The target is the two-component system chemotaxis response regulator CheY from Chitinophaga.

Target sequence: MIKSILLIDDDADEISILNEAVEMAGSDSTCDWAEGAEKAYGVLRITKPDLILLDYNMPGADGLMCLTEIKKKKELQHIPVIMYSTCINFDMQREAMIKGAFRCIQKPASVYDLVKELKYLFAEV

Starting minibinder sequence: LRRLMRRVRRRLEEAVEELEGLFDDDDPNATPVVLQVSPRENPVTGEQERPIRRRAKSDAGIEAAEALVASINAEEEDVVVLLFVDER

The two are predicted to dock like this:
Amino acid sequence: MIKSILLIDDDADEISILNEAVEMAGSDSTCDWAEGAEKAYGVLRITKPDLILLDYNMPGADGLMCLTEIKKKKELQHIPVIMYSTCINFDMQREAMIKGAFRCIQKPASVYDLVKELKYLFAEV
Amino acid sequence: LRRLMRRVRRRLEEAVEELEGLFDDDDPNATPVVLQVSPRENPVTGEQERPIRRRAKSDAGIEAAEALVASINAEEEDVVVLLFVDER
Repeated sequence: MIKSILLIDDDADEISILNEAVEMAGSDSTCDWAEGAEKAYGVLRITKPDLILLDYNMPGADGLMCLTEIKKKKELQHIPVIMYSTCINFDMQREAMIKGAFRCIQKPASVYDLVKELKYLFAEV
Repeated sequence: LRRLMRRVRRRLEEAVEELEGLFDDDDPNATPVVLQVSPRENPVTGEQERPIRRRAKSDAGIEAAEALVASINAEEEDVVVLLFVDER
């Protein structure tokens, strides 16, 4: 059961959207937000989320590099990491999956579509 | 479609287990091999199944995974298995 989600995304609006979607999905999961990879490393030093949503294309930091760093750490490598991008293609998916991503998701156009993705994901974990 | 994808994933996972001698998941030097069951219409953006992750001891494991994937993909019209291998 997923109780905690960490969103790694440099856009503050994304955490509000995620919180709304989690509530609409009927989940009592808590959501934390890290604005970028460096802040994410700080959070992950202290806490261990059940799921990570990681923005693939963050300014100044490569989401793929962040994924790689998370999967290098023995205490974090078991946490499913979902790569999350406004545009995703096969090459992006290939690179992410090789580096240990659980799945790649194209950022949904609406909060309602995000709810559908979350319900699907919660059923798998 | 989800039920079909789950059935294909189960079949794929069982077939990979029958190839146990070709994989060593604890060897960091073995080649990562990822198999992911996806909807054929939207294999990248569609709802995919949980990936199957193995580490191939040699090219034989990679070739076996490729053959298995090709066999399933030839049989299934609505589902496709994506194969990701860490090559150069």

All structures and outcomes described here are computed predictions, and none has been measured in an experiment.

The first trial is p.Phe84Trp, in the binder's third strand, and for this variant the predicted strength of binding persists. Phenylalanine packs against Phe90, Gln93, Arg94 and Met97 on a target helix, and tryptophan covers the same residues. The site seems to have room for a larger ring without rewarding it, so the starting design remains the parent sequence.

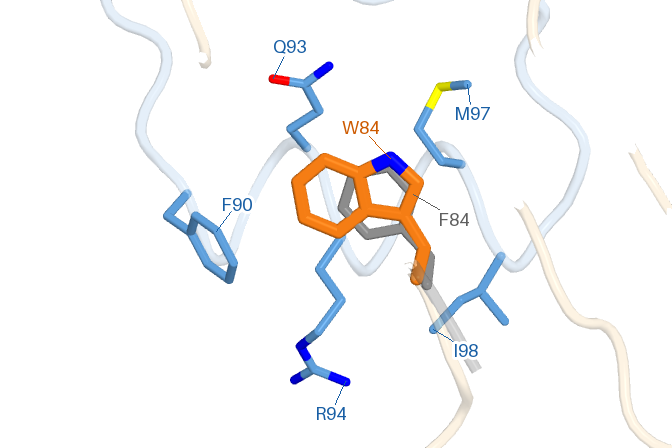
The p.Phe84Trp site beside target Phe90, Gln93, Arg94 and Met97, with the old side chain in gray, the new one in orange and target residues in blue. Dashes in these pictures mark polar contacts in a single prediction; a bond that most other predictions lack is treated as absent in the text.

With p.Gly46Met, in a binder loop, the modelled association with the target seems to improve. Glycine makes no lasting contact, whereas methionine lies against target Ile82, Ile105, Glu117, Tyr120 and Leu121, and its backbone hydrogen-bonds to Arg103 and Glu117. Binder Val44 also gains a main-chain hydrogen bond with target Gln106, while binder Gln36 and Gln48 lose bonds to target Gln93 and Tyr120, respectively. A flexible, nonpolar side chain probably anchors the loop by filling a largely hydrophobic pocket. This variant becomes the parent sequence.

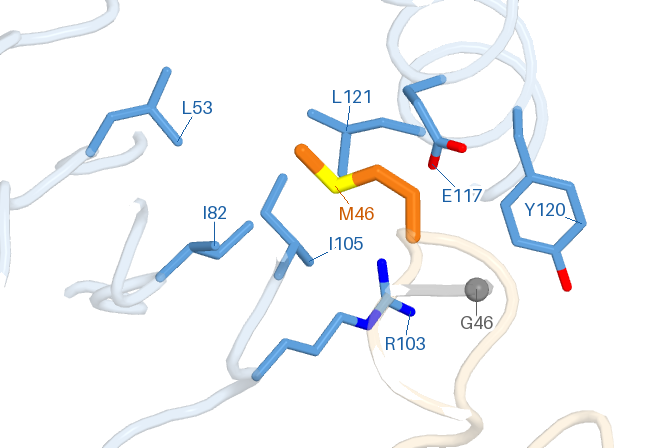
The p.Gly46Met site with target Ile82, Ile105, Glu117, Tyr120 and Leu121, the old binder superimposed on the new pose.

Against this parent sequence, p.Glu47Pro is predicted to be weaker. Glutamate at this loop position rests on target Tyr120, but proline only grazes Tyr120 and Glu117. Binder Val44 also loses its main-chain bond with target Gln106, which suggests that proline's rigid backbone disturbs the surrounding loop. Glu47 stays.

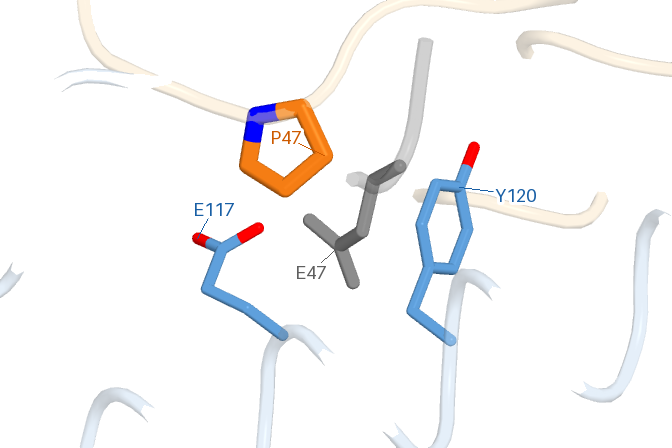
The p.Glu47Pro site with target Glu117 and Tyr120.

Carrying p.Gln36Trp, in its first strand, the binder is expected to be much weaker than the parent sequence. Glutamine only brushes target Met97, Phe102 and Arg103, and the tryptophan variant has no reliable bound arrangement from which to read contacts. The large ring may not fit, so a lightly engaged residue need not mark free space. The substitution is dropped.

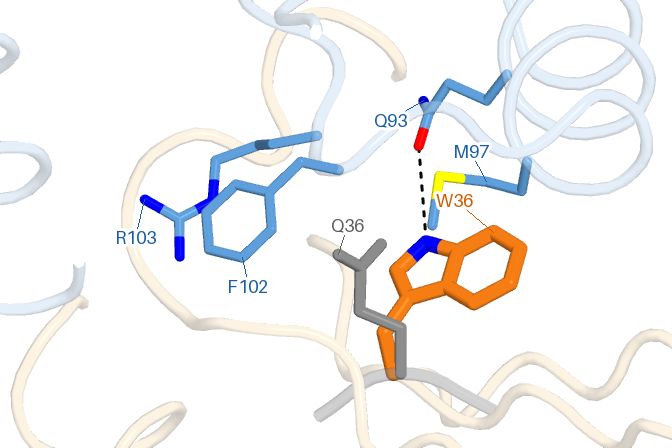
The p.Gln36Trp site with target Gln93, Met97, Phe102 and Arg103.

In the predictions, p.Arg53His appears to compromise binding. From the binder's second strand, arginine hydrogen-bonds to the backbone of target Met97 and Ala101 and lies against Gly100. Histidine keeps only a faint contact with Met97. It is probably too short to deliver hydrogen-bond donors to the place where this target helix gives way to a loop, and Arg53 is retained.

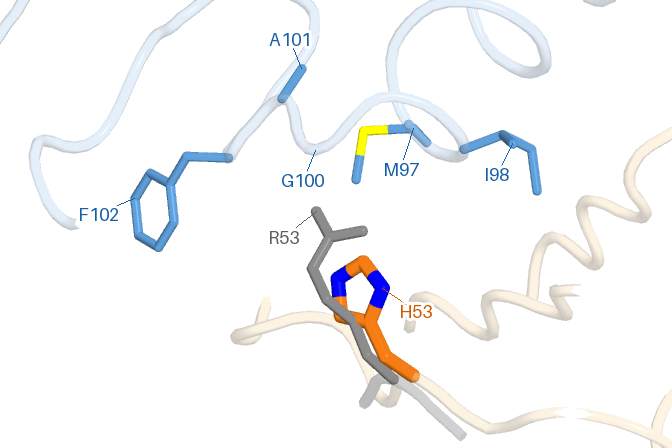
The p.Arg53His site with target Met97, Gly100 and Ala101.

For the p.Phe84Gln variant, the computed strength of binding shrinks sharply. The strand gives up the ring that covers target Phe90, Gln93, Arg94 and Met97, and no dependable complex emerges. Since tryptophan is tolerated here, the likely requirement is a broad, mostly nonpolar surface, which glutamine cannot supply. The parent sequence keeps Phe84.

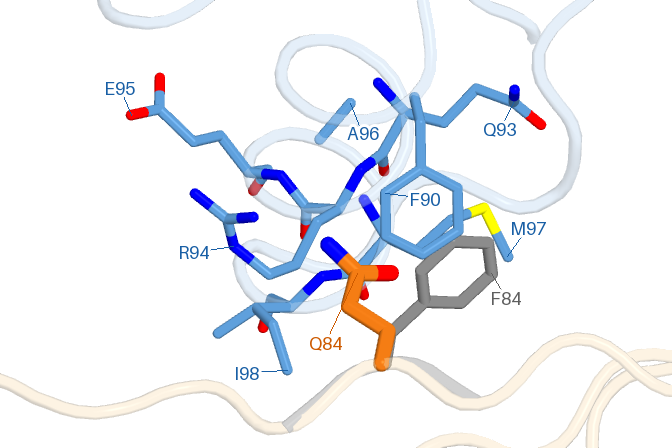
The p.Phe84Gln site with target Phe90, Gln93, Arg94 and Met97, the variant superimposed on the earlier design's pose.

With p.Gln48His, the predicted association seems to deteriorate greatly. In the parent sequence, this loop glutamine sits against Arg103 on a target strand and hydrogen-bonds to it through its own backbone. The histidine variant cannot be placed on the target with confidence. A rigid ring may be hard to accommodate so close to the strand, and the substitution is set aside.

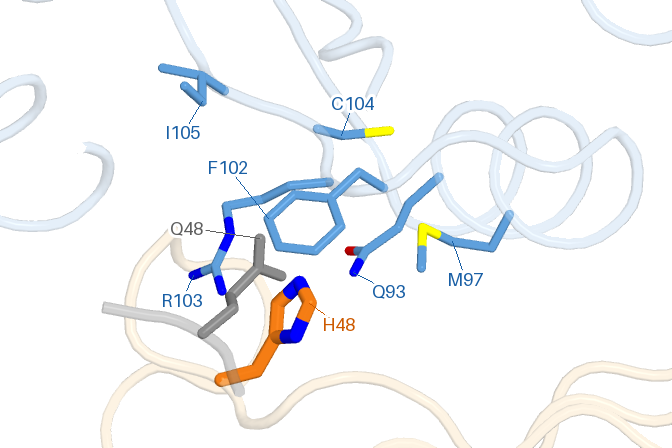
The p.Gln48His site with target Phe102, Arg103, Cys104 and Ile105.

The next trial repeats p.Phe84Trp, now alongside Met46, and the variant is predicted to be about equivalent to the parent sequence. Tryptophan again takes over phenylalanine's contacts with target Phe90, Gln93, Arg94 and Met97. Some packing elsewhere lapses, including that of binder Val34 on target Ile98, at no evident cost. The extra bulk again seems to offer nothing, and Phe84 stays.

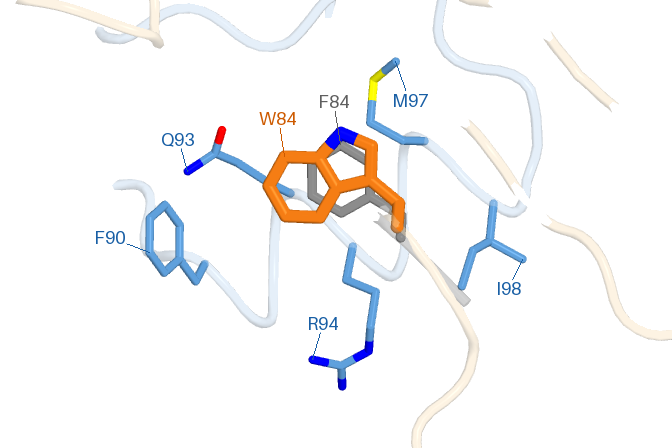
The p.Phe84Trp site in the Met46 background, with target Phe90, Gln93, Arg94 and Met97.

Carrying p.Arg50Phe, in the same loop as Met46, the binder is predicted to be weaker than the parent sequence. Arginine and phenylalanine both lie against target Phe102, so the contacts do not explain the decline. Pairing one aromatic ring with another is evidently no sure gain, and arginine is kept.

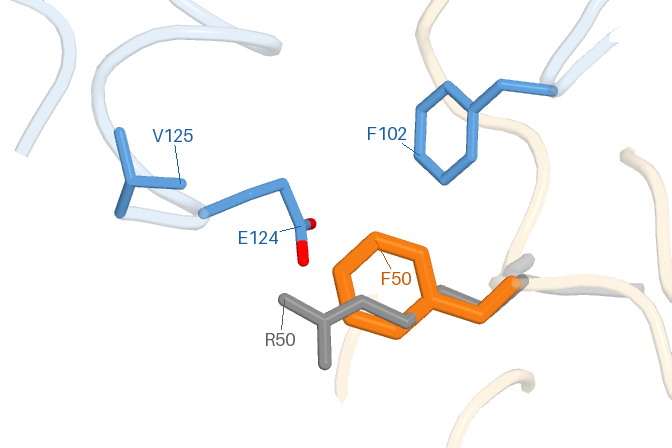
The p.Arg50Phe site with target Phe102, Glu124 and Val125.

According to the calculations, p.Met46Glu appears to compromise binding severely. Methionine sits among target Ile82, Ile105, Tyr120 and Leu121, while the glutamate variant yields no trustworthy pose. In the same arrangement, a carboxylate would be buried in nonpolar surroundings near the like charge of target Glu117. That probably explains why it is unsuited to a site where methionine improves on glycine. Met46 remains.

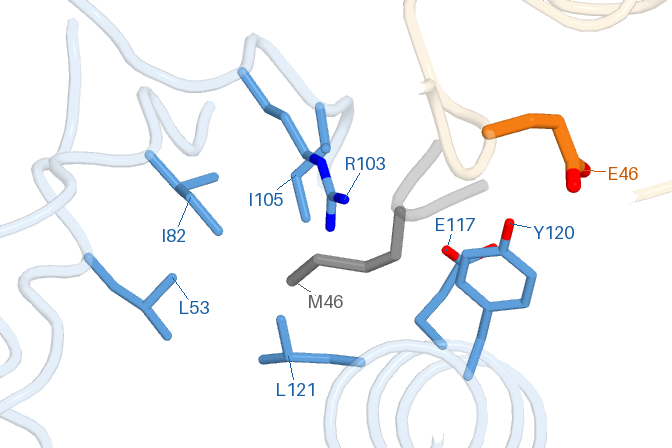
The p.Met46Glu site with target Ile82, Ile105, Glu117 and Leu121, the variant superimposed on the earlier design's pose.

For the p.Gln48Asn variant, the predicted strength of binding grows substantially. Asparagine keeps glutamine's packing and backbone hydrogen bond with target Arg103, so its own contacts do not account for the gain. Nearby, binder Thr45 switches from packing against target Glu117 to hydrogen-bonding with it, while binder Arg2 and Val34 lose contact with target Tyr120 and Ile98, respectively. The shorter amide may let the loop settle more comfortably, which would fit the poor result with histidine. Asn48 joins Met46 in the parent sequence.

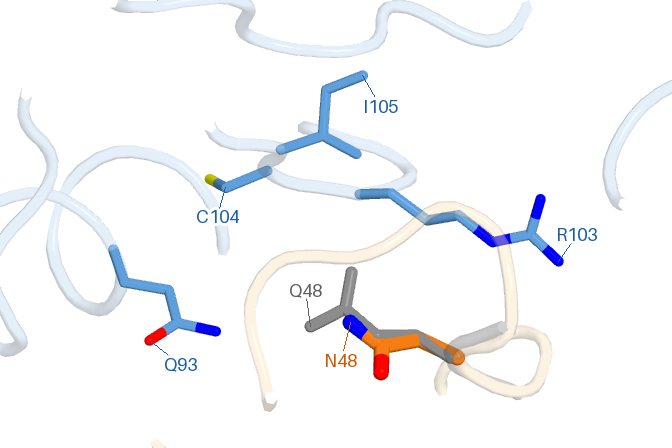
The p.Gln48Asn site with target Gln93, Arg103, Cys104 and Ile105.

With p.Glu49Tyr, the modelled association seems to deteriorate markedly. This loop glutamate scarcely reaches target Arg103, and tyrosine instead packs against target Glu124. At the same time, binder Val44 loses contact with target Ile88, and binder Met46 with target Ile82. The new contact may come at the price of shifting the loop away from more valuable hydrophobic packing, and Glu49 is retained.

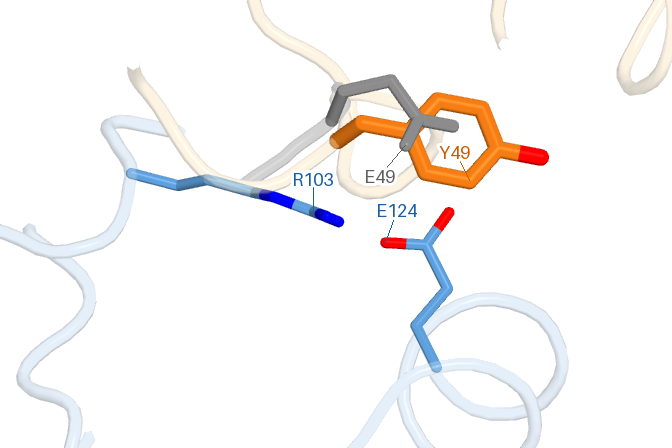
The p.Glu49Tyr site with target Arg103 and Glu124.

Relative to the parent sequence, p.Pro51Phe is predicted to be far weaker. Proline, just before the binder's second strand, nestles against target Met97 and Phe102, whereas the phenylalanine variant has no well-defined bound position. The substitution both adds bulk and removes a backbone constraint, and either could be responsible. Pro51 stays.

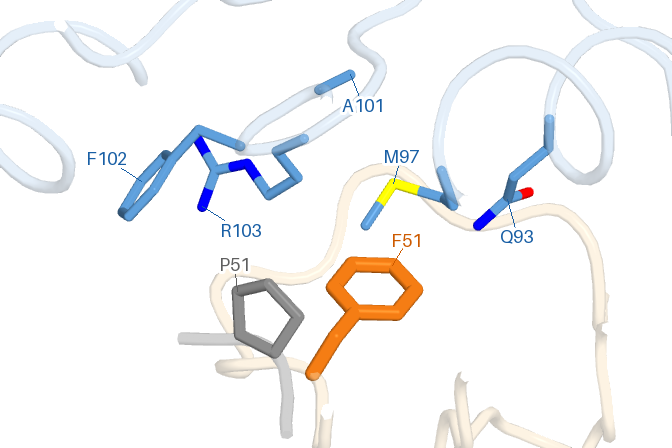
The p.Pro51Phe site with target Met97, Ala101 and Phe102.

Carrying p.Val44Met, the binder is expected to bind about as well as the parent sequence. This loop valine contacts target Ile88, Gln93, Cys104, Ile105 and Gln106, and shares a main-chain hydrogen bond with Gln106. Methionine lies against Ile88, Asn89 and Gln93 and lacks that bond, while binder Met46 picks up target Leu118. The new packing may offset the losses, suggesting some latitude among nonpolar side chains. With no clear gain, valine is kept.

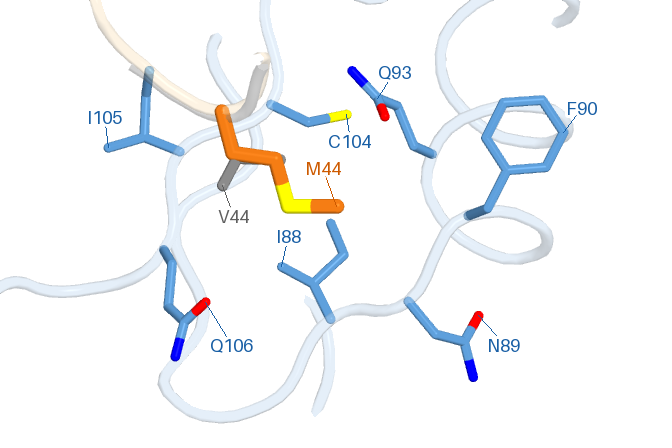
The p.Val44Met site with target Ile88, Asn89, Gln93 and Gln106.

In the predictions, p.Asn48Trp appears to compromise binding heavily. Tryptophan spreads across target Ile82, Phe102, Arg103 and Leu121 but lacks asparagine's backbone bond to Arg103. Binder Met46 also loses its own bond to Arg103 and its contact with Ile82, so the ring probably intrudes on the methionine's pocket. Taken with histidine and glutamine, this points to a position that prefers a compact side chain, and Asn48 remains.

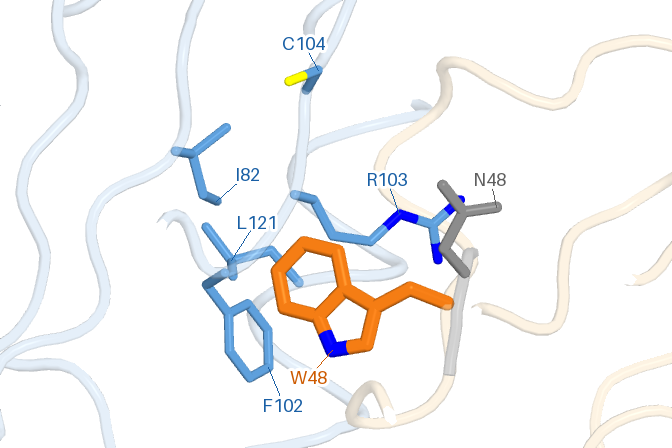
The p.Asn48Trp site with target Ile82, Phe102, Arg103 and Leu121.

For the p.Arg50Gly variant, the computed strength of binding shrinks. Arginine's packing on target Phe102 disappears. The glycine backbone bonds to target Arg103 and binder Glu47 bonds to target Tyr120, but binder Met46 loses its backbone bond to Arg103. Because phenylalanine also falls short despite touching Phe102, packing alone is an incomplete explanation, and arginine's length or charge may matter too. The parent sequence is unchanged.

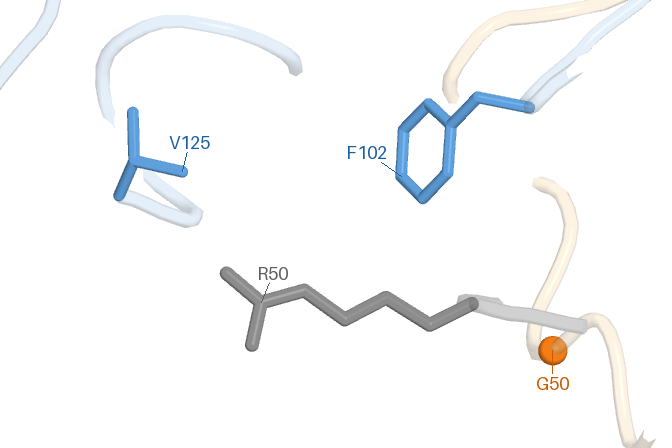
The p.Arg50Gly site with target Phe102 and Val125.

With p.Glu87Pro, in the loop after the binder's third strand, the predicted association seems to improve. Both residues pack against target Arg94, and neighbouring binder Asp86 loses its contact with target Ile98, so the contacts offer no clear reason for the gain. Proline might steady the end of the strand that carries Phe84. Pro87 enters the parent sequence.

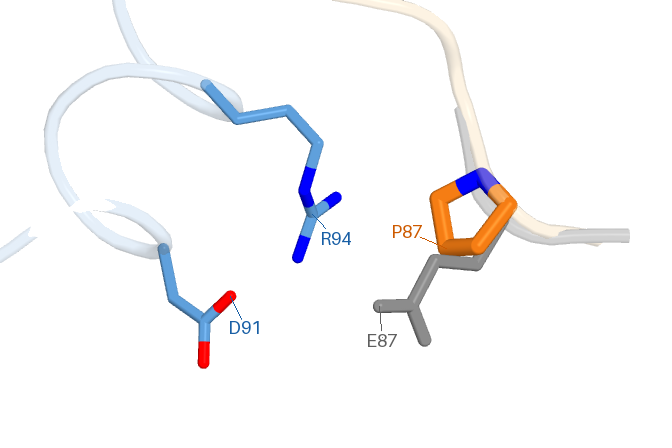
The p.Glu87Pro site with target Asp91 and Arg94.

Compared with this parent sequence, p.Pro43Glu is predicted to be roughly equivalent. Either residue at this loop position only skims target Gln93 and Cys104, while binder Met46 trades contact with target Ile82 for Leu118. The side chain at position 43 seems to contribute little to the interface, and proline is left in place.

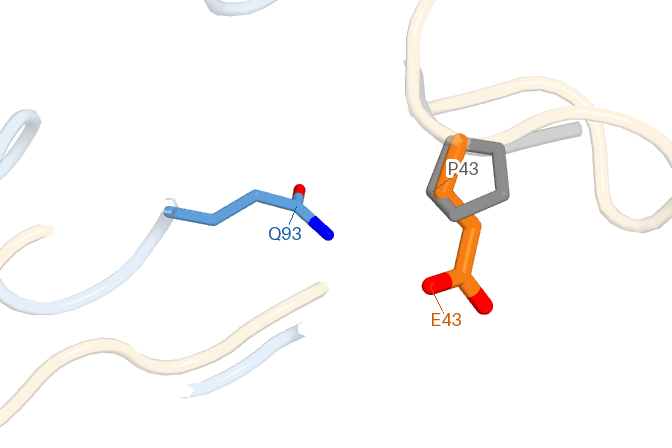
The p.Pro43Glu site with target Gln93.

The best design overall carries p.Gly46Met, p.Gln48Asn and p.Glu87Pro. It is predicted to bind far better than the starting design, and its interface is modelled with confidence.

Final sequence: LRRLMRRVRRRLEEAVEELEGLFDDDDPNATPVVLQVSPRENPVTMENERPIRRRAKSDAGIEAAEALVASINAEEEDVVVLLFVDPR

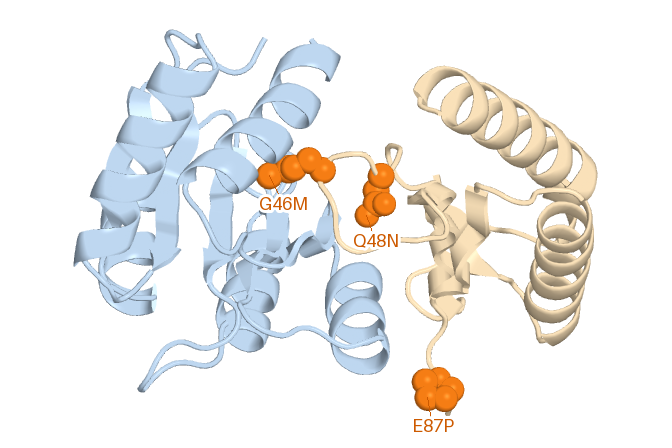
The whole final complex, with the target in pale blue, the binder in pale orange and the side chains that differ from the start as orange spheres.

For this target, the predictions favor a binder loop that lies along the strand from Arg103 to Gln106 and places a flexible hydrophobic side chain, Met46, among target Ile82, Ile105 and Leu121. Binder Val44, Met46 and Asn48 attach to that strand through backbone hydrogen bonds, while binder Thr45 bonds to target Glu117 and binder Glu47 rests on target Tyr120. Position 48 does best with the short amide of asparagine, and position 44 accepts valine or methionine.

On the neighbouring helix and loop, the predictions favor an aromatic ring at binder position 84 over target Phe90, Gln93, Arg94 and Met97, with proline at position 87 beside target Arg94. They also favor compact Pro51 against target Met97 and Phe102, arginine at position 50 on target Phe102, and the long reach of Arg53 to the backbone of target Met97 and Ala101.

The substitutions to avoid, by the same predictions, are a negative charge at binder position 46, a polar amide at 84, proline at 47, glycine at 50, histidine at 53, and the aromatic rings tried at 36 and 48 through 51. Added bulk seems worthwhile where the target offers a pocket, and costly where it displaces the loop that fills it.